A tyrosine in a loop of our target lies against the antibody's light chain, with acidic residues to one side of it and basic ones to the other. The target is a bacterial helix-turn-helix transcriptional regulator, and the binder is an antibody Fv.

Here is the target: MKGTHLGEFEELVLLTVGILDGEAYGISVMDEIETHAERKVSISTIHATLYRLESKGFIESYNGEPSATRGGRSKRLYRINMDGQRALEKVRMQRERMWELLPKNAF

And here is the starting antibody: VH: QVQLVQSGAEVKKPGASVKVSCKASGYTSTSGNVHWVRQAPGQRLEWMGWITLKIGYARYSQKFQDRVTITRDTSTTTAYMELSSLRSEDTAVYYCALRPLPPGGEYETIWGQGTMVTVSS VL: DIVMTQSPDSLAVSLGERATINCKSSQSLLDDDDDDNFLAWYQQKPGQPPNLLIYWGDIRASGVPDRFSGSGSGTDFTLTISSLQAEDVAVYYCHQTYLGTRTFGGGTKVEIK

Folding the sequences together gives this model.
Amino acid sequence: MKGTHLGEFEELVLLTVGILDGEAYGISVMDEIETHAERKVSISTIHATLYRLESKGFIESYNGEPSATRGGRSKRLYRINMDGQRALEKVRMQRERMWELLPKNAF
Amino acid sequence: QVQLVQSGAEVKKPGASVKVSCKASGYTSTSGNVHWVRQAPGQRLEWMGWITLKIGYARYSQKFQDRVTITRDTSTTTAYMELSSLRSEDTAVYYCALRPLPPGGEYETIWGQGTMVTVSS
Amino acid sequence: DIVMTQSPDSLAVSLGERATINCKSSQSLLDDDDDDNFLAWYQQKPGQPPNLLIYWGDIRASGVPDRFSGSGSGTDFTLTISSLQAEDVAVYYCHQTYLGTRTFGGGTKVEIK
């Protein structure tokens, strides 16, 4: 599904996945968001958001297959794809245009 | 086969800086991350920080964050660790370690040979 | 940063006997959703860089003999060498991979008795 807008939190998670570049999993994303955005978010909220971003086609998972060595459990790592990068750039460009419309010295 | 090749041993005076290089020879991916770990003689391993090769995003241990800078050069697939304001207790072997991406199969970490840095007056 | 505490500091074991190394973390390394522990074990022989043995608490890295096993969960972890061999003389480190910042335990030196 393309053209779906990013919610504010989805954008934050998607940026974080991009920054981590292949080391994005639930805990690492949660830790980075707390570090950079000073937001404490539950691990279950992070997992739900990662699932939504993958369903929207903005991130891809790998190492998601169960392994006999791990007793059938799998661990998911995420990576931002081209559609995810384009979605982030679209939001960035829209906000830059709105900032340019603000009068100088309005604040 | 991927090998991490580190720069040669260095001798420094207190107050100076040192910059150690780590080249990922044979590594063709643009992704992955490099960690820096040191070990003073007879002491434990200390993690210093890491950097993503593609993005250049770095995180540092609390102990070192005021003195360490980790960078990379994507054209040569080389990471760098610079430690400033050297003290005698910074005498150690400095290792780099690569976590490659995409993985060739299973989880793996490839270590460099280590670089001895000696800080003495 | 997460503090990792190993015990014992050193261990002398006869060839063919079991060696047991303990590691305790200052906070849980468990991902509640996946039941995965973000804990690794490294082996370091004199004059060499560390070598990965176990990752995610209990998964042997490629090429690691099956006499090495990891167990435990949350804050308490164990590395077991079921039948010590001469080549297992080394220092062993636990290593947390839970946070974006990493930490090592203090190490456990294993020697032949």

Every structure and every statement about binding here comes from computation, not from experiment. HC and LC mark the antibody's heavy and light chains, each numbered sequentially. Each candidate is compared with the baseline, the best design so far.

We begin with HC p.Ser31Lys, in CDR-H1, where the serine hydrogen-bonds to the target's Asp21 and Arg79. Predicted binding is reduced. The lysine variant cannot be placed reliably, so its contacts are unknown. A long, charged side chain may fit poorly where a small hydroxyl sits between an acid and a base.

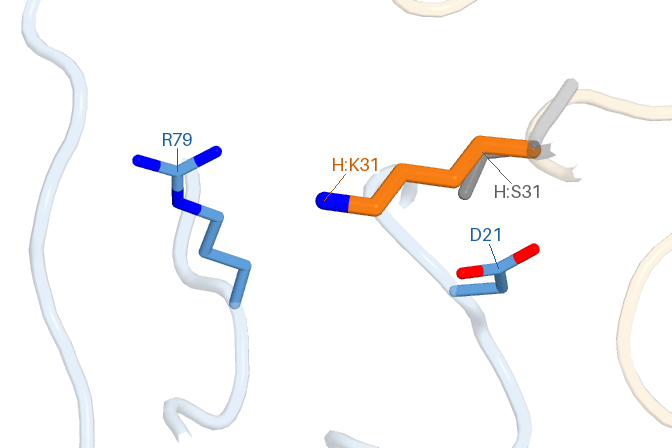
HC p.Ser31Lys is shown beside target Asp21 and Arg79, with the old side chain gray, the new one orange and the target's residues blue. Throughout, dashed lines are the polar contacts of just the one model drawn; the description keeps to bonds found in a majority of the models.

Now take LC p.Asp36Lys, in CDR-L1. The aspartate forms salt bridges with the target's Arg70 and Lys75. This candidate comes out behind in the prediction, and no dependable complex emerges. The likely cause is the charge reversal, which offers a positive group to an already positive patch.

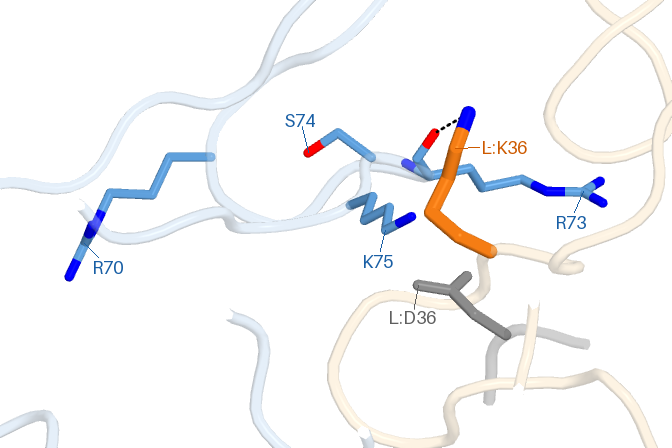
LC p.Asp36Lys is shown with target Arg70, Arg73, Ser74 and Lys75.

In CDR-L3, LC p.Gly100Tyr replaces a glycine whose backbone hydrogen-bonds to the target's Asp31. The result is a poorer predicted binder. Its position on the target is uncertain, but a large aromatic ring plausibly needs more room than there is so close to the helix.

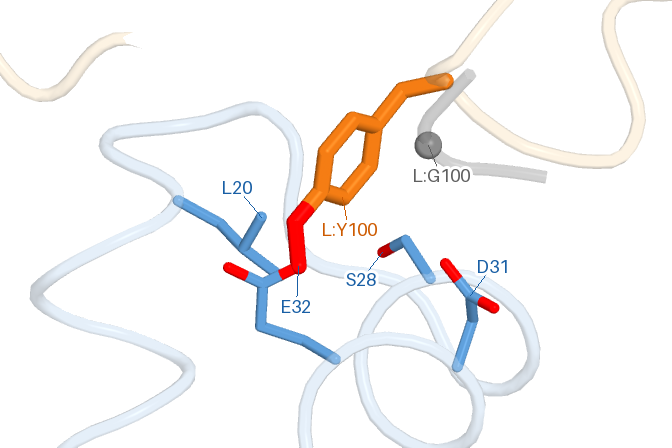
LC p.Gly100Tyr appears with target Leu20, Ser28, Asp31 and Glu32.

HC p.Arg59His concerns the same helix. This CDR-H2 arginine makes salt bridges to the target's Asp31 and Glu32. With histidine, predicted binding is reduced, and the model settles on no trustworthy arrangement. Histidine is shorter and mostly neutral, so it probably cannot replace arginine's reach or charge.

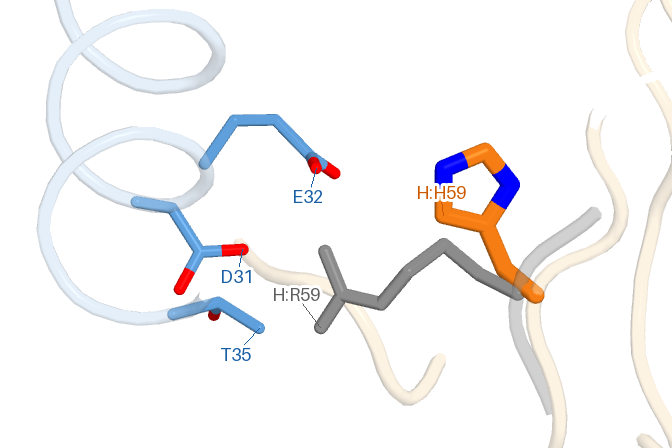
HC p.Arg59His, laid onto the baseline's pose, is shown with target Asp31, Glu32 and Thr35.

Back in CDR-L1, LC p.Asp33Tyr changes an aspartate that rests against the target's His47. The candidate comes out far ahead in the prediction and becomes the baseline. The tyrosine lies against both Ser44 and His47 of the target. Elsewhere, HC Leu101 gains contact with target Tyr62, while LC Phe38 loses target Lys75. A broad ring probably covers this helix surface better than a short carboxylate, which is costly to take out of water.

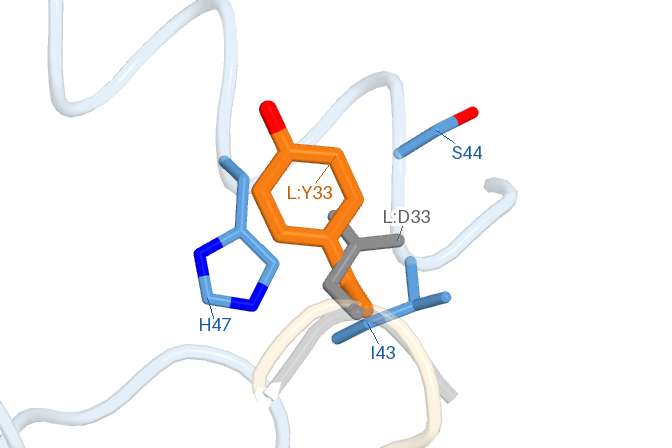
LC p.Asp33Tyr is shown with target Ile43, Ser44 and His47.

Next comes HC p.Tyr57Asp, in CDR-H2. The tyrosine nestles against the target's Ile19, Glu32 and His36, and hydrogen-bonds to the latter two. Predicted binding is sharply reduced, and the complex cannot be modelled with confidence. Aspartate presumably gives up the ring's surface while bringing negative charge toward Glu32.

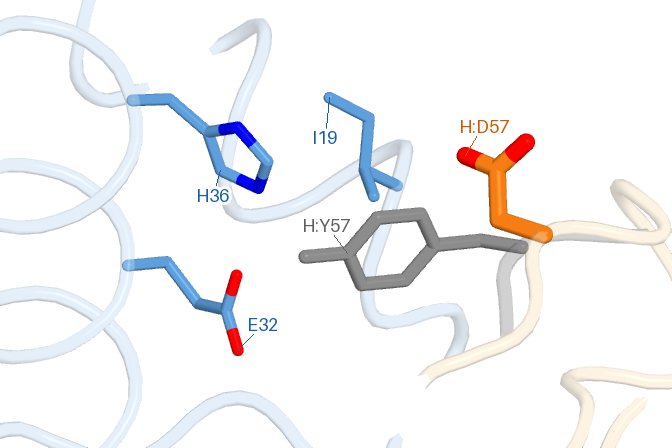
HC p.Tyr57Asp, overlaid on the baseline's pose, is shown with target Ile19, Glu32 and His36.

LC p.Tyr98Phe removes a hydroxyl in CDR-L3. Here the tyrosine touches target Ile27, and its backbone hydrogen-bonds to target Tyr25, the loop residue we opened with. Predicted binding is essentially unchanged, so the baseline stays. Phenylalanine keeps both interactions, suggesting that this hydroxyl contributes little.

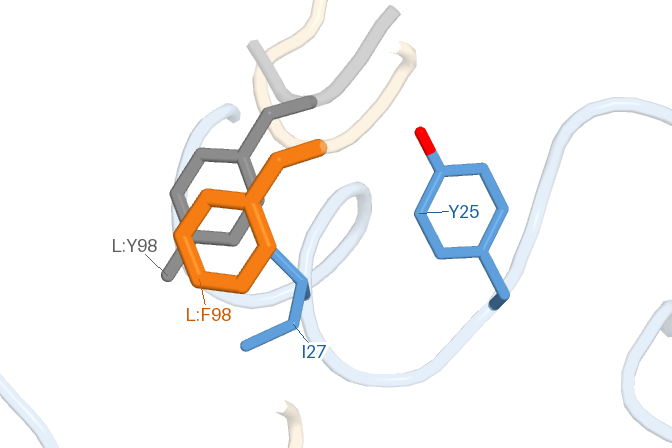
LC p.Tyr98Phe appears beside target Tyr25 and Ile27.

With HC p.Tyr107Thr we turn to a CDR-H3 residue that has no lasting contact with the target. The candidate is a poorer predicted binder. Threonine makes no lasting contact either, and LC Phe38 regains target Lys75. The contacts do not explain the loss, though the tyrosine might help support its own loop.

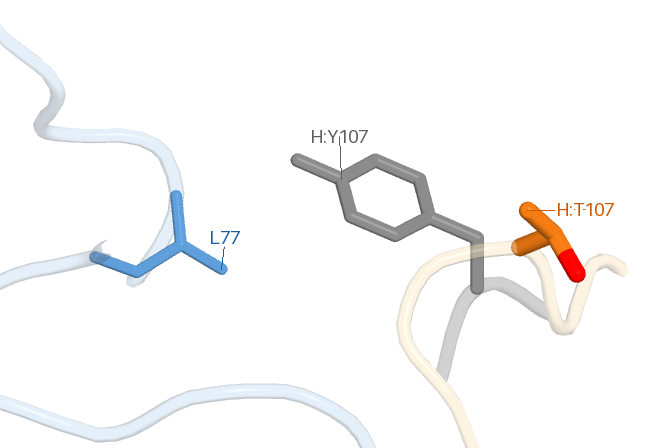
HC p.Tyr107Thr is shown with target Leu77.

HC p.Tyr57Phe takes the hydroxyl from the tyrosine that touches target Ile19 and hydrogen-bonds to Glu32 and His36. It comes out behind in the prediction. The ring still meets the same target residues, but the hydrogen bonds are gone. Aspartate cost more here, so ring and hydroxyl both seem to contribute. Compare LC Tyr98, where the hydroxyl has no such target partner and removing it makes little difference.

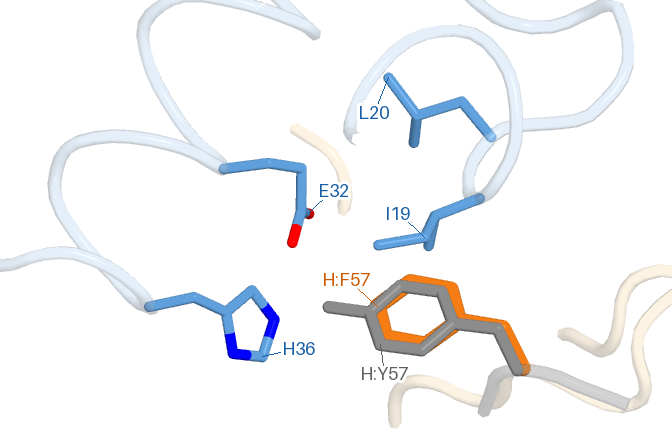
HC p.Tyr57Phe is shown among target Ile19, Leu20, Glu32 and His36.

Consider HC p.Ser31Asp. In the current baseline, this serine hydrogen-bonds to target Asp21. The mutation leaves predicted binding reduced. The new carboxylate sits close to that of Asp21, where repulsion is likely. Farther off, LC Asp36 loses its salt bridge to target Arg70, while LC Asp58 gains one to target Arg73 and LC Phe38 touches target Lys75. Since lysine also fell behind, HC position 31 appears to prefer a small, neutral hydrogen-bonding group.

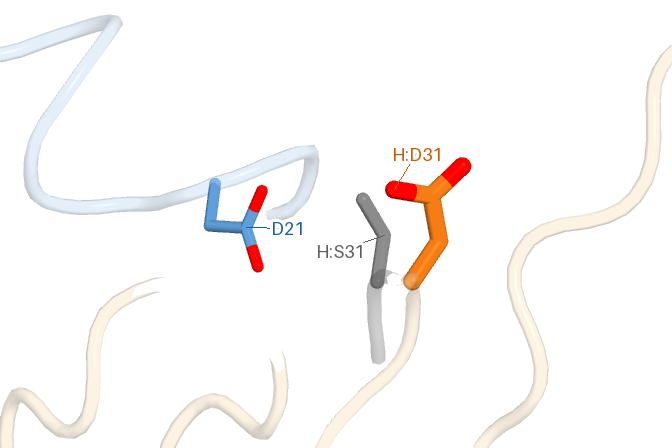
HC p.Ser31Asp is shown next to target Asp21.

HC p.Tyr57Lys puts a positive charge in place of the ring that engages target Ile19, Glu32 and His36. This is a much poorer predicted binder, with no reliable placement on the target. Lysine could in principle pair with Glu32, but a flexible chain probably cannot reproduce a flat surface tipped with a well-placed hydroxyl.

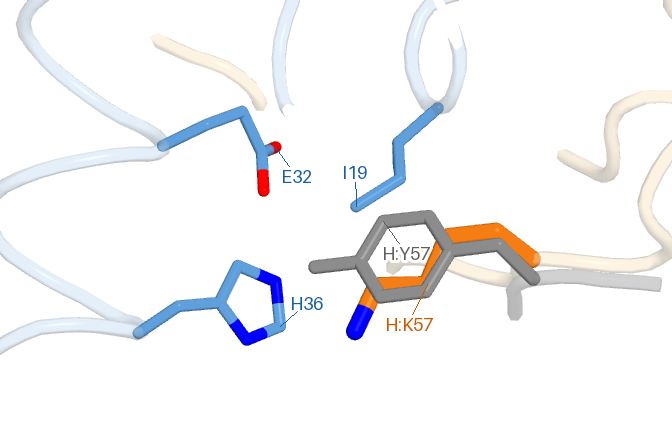
HC p.Tyr57Lys appears with target Ile19, Glu32 and His36.

LC p.Tyr33Lys replaces the tyrosine lying against target Ser44 and His47. The candidate falls far behind in the prediction, and its binding geometry is unresolved. Both aspartate and lysine trail tyrosine here, which suggests that the ring's surface matters more than a charge of either sign.

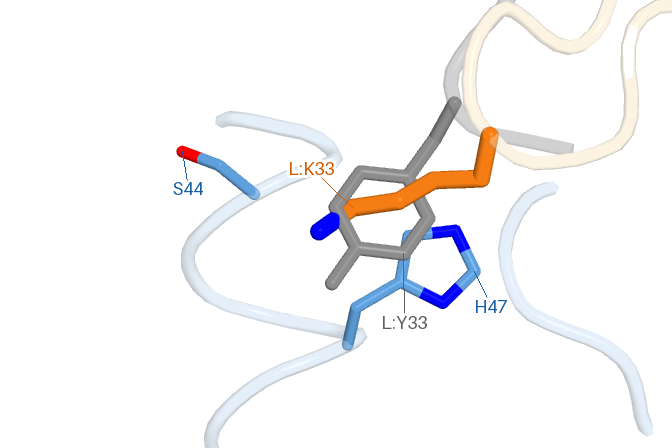
LC p.Tyr33Lys is shown beside target Ser44 and His47.

Over on the other chain, HC p.Asn33Ser shortens a CDR-H1 residue that, in the baseline, touches target Glu23 without a hydrogen bond. Predicted binding is improved, and we carry this mutation forward. Serine keeps the contact and hydrogen-bonds to Glu23, as HC His35 now does too. HC Thr52 and Tyr57 gain contact with target Leu20, while HC Ile55 loses target Asp21. The smaller side chain may let the glutamate settle more closely into the heavy chain.

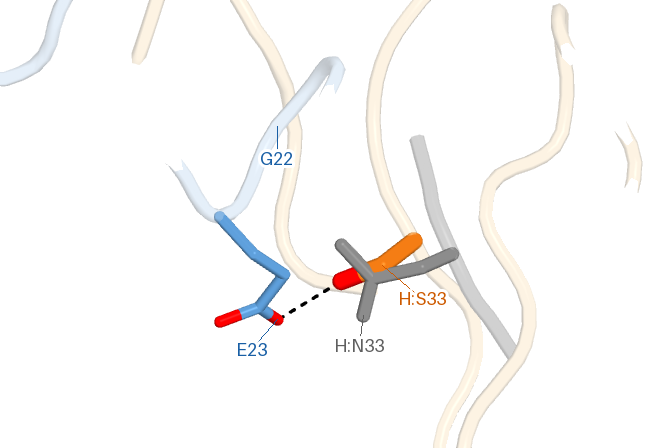
HC p.Asn33Ser is shown with target Gly22 and Glu23.

LC p.Gly100Pro changes a glycine that by now only grazes target Tyr25 and Asp31. We get a better predicted binder, and it becomes the baseline. Proline rests against the target's Ser28 and Asp31. Its compact ring probably fills a space too tight for tyrosine, and it may also stiffen the loop.

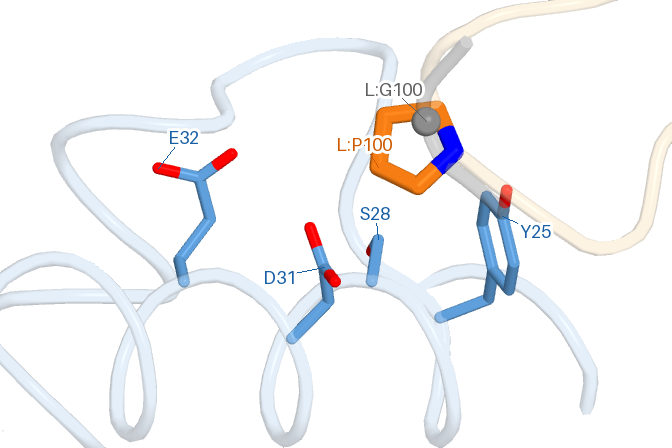
LC p.Gly100Pro appears with target Tyr25, Ser28, Asp31 and Glu32.

In CDR-H3, HC p.Leu101Glu replaces a leucine in contact with target Gly22, Tyr62 and Arg79. This candidate comes out behind in the prediction. Glutamate touches and hydrogen-bonds to Tyr62 and forms a salt bridge with Arg79, but no longer meets Gly22. Other contacts shift: HC Arg99 gains a salt bridge to target Glu23, and HC Ile55 and Arg59 gain close contacts, while HC Thr52 loses target Leu20 and HC Pro102 loses target Tyr62. The new polar bonds may not repay the cost of partly burying a charge and giving up leucine's nonpolar fit.

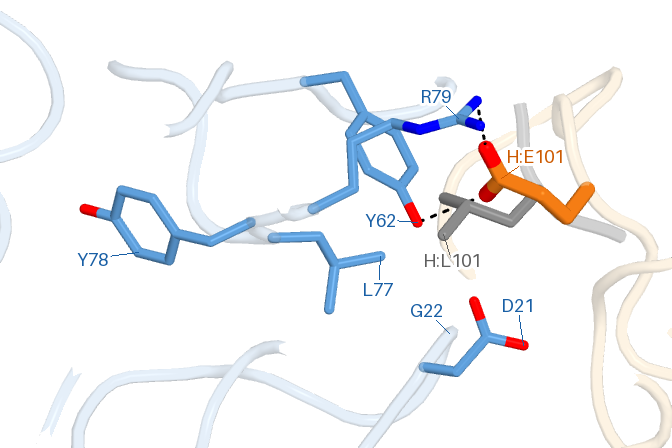
HC p.Leu101Glu is shown with target Asp21, Gly22, Tyr62, Leu77, Tyr78 and Arg79.

The best design overall therefore carries LC p.Asp33Tyr, HC p.Asn33Ser and LC p.Gly100Pro. It is a far better predicted binder than the starting antibody, and its interface is modelled with confidence.

Here is its sequence: VH: QVQLVQSGAEVKKPGASVKVSCKASGYTSTSGSVHWVRQAPGQRLEWMGWITLKIGYARYSQKFQDRVTITRDTSTTTAYMELSSLRSEDTAVYYCALRPLPPGGEYETIWGQGTMVTVSS VL: DIVMTQSPDSLAVSLGERATINCKSSQSLLDDYDDDNFLAWYQQKPGQPPNLLIYWGDIRASGVPDRFSGSGSGTDFTLTISSLQAEDVAVYYCHQTYLPTRTFGGGTKVEIK

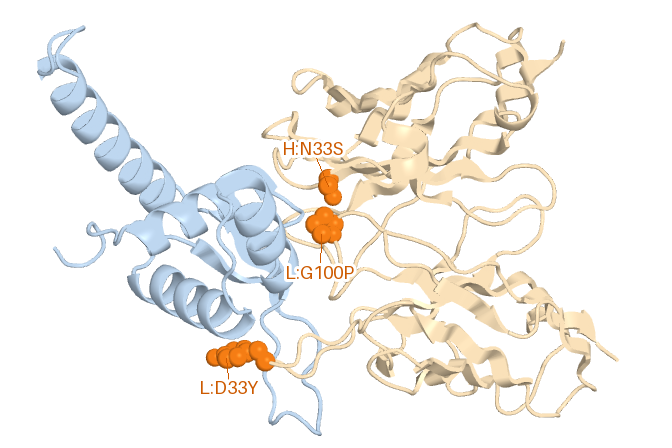
The whole final complex is shown with the target pale blue, the binder pale orange and the side chains that differ from the start as orange spheres.

So what does this target want? The predictions favor tyrosine at LC 33, against target Ser44 and His47, and at HC 57, where the ring meets target Ile19 and the hydroxyl bonds to Glu32 and His36. They favor serines at HC 31 and 33 for the target's Asp21 and Glu23, a compact proline at LC 100 beside target Ser28, and leucine at HC 101 against target Tyr62. At LC 98, by target Ile27, tyrosine and phenylalanine serve about equally.

Charge is favored where it meets a complementary patch: HC Arg59 facing target Asp31 and Glu32, and LC Asp36 facing the basic stretch around target Arg70. The predictions argue against disturbing those pairings, placing a bulky ring at LC 100, or trading HC Tyr107 for threonine. They also disfavor charges in place of the well-fitted serine, tyrosines and leucine, even when a new salt bridge is on offer.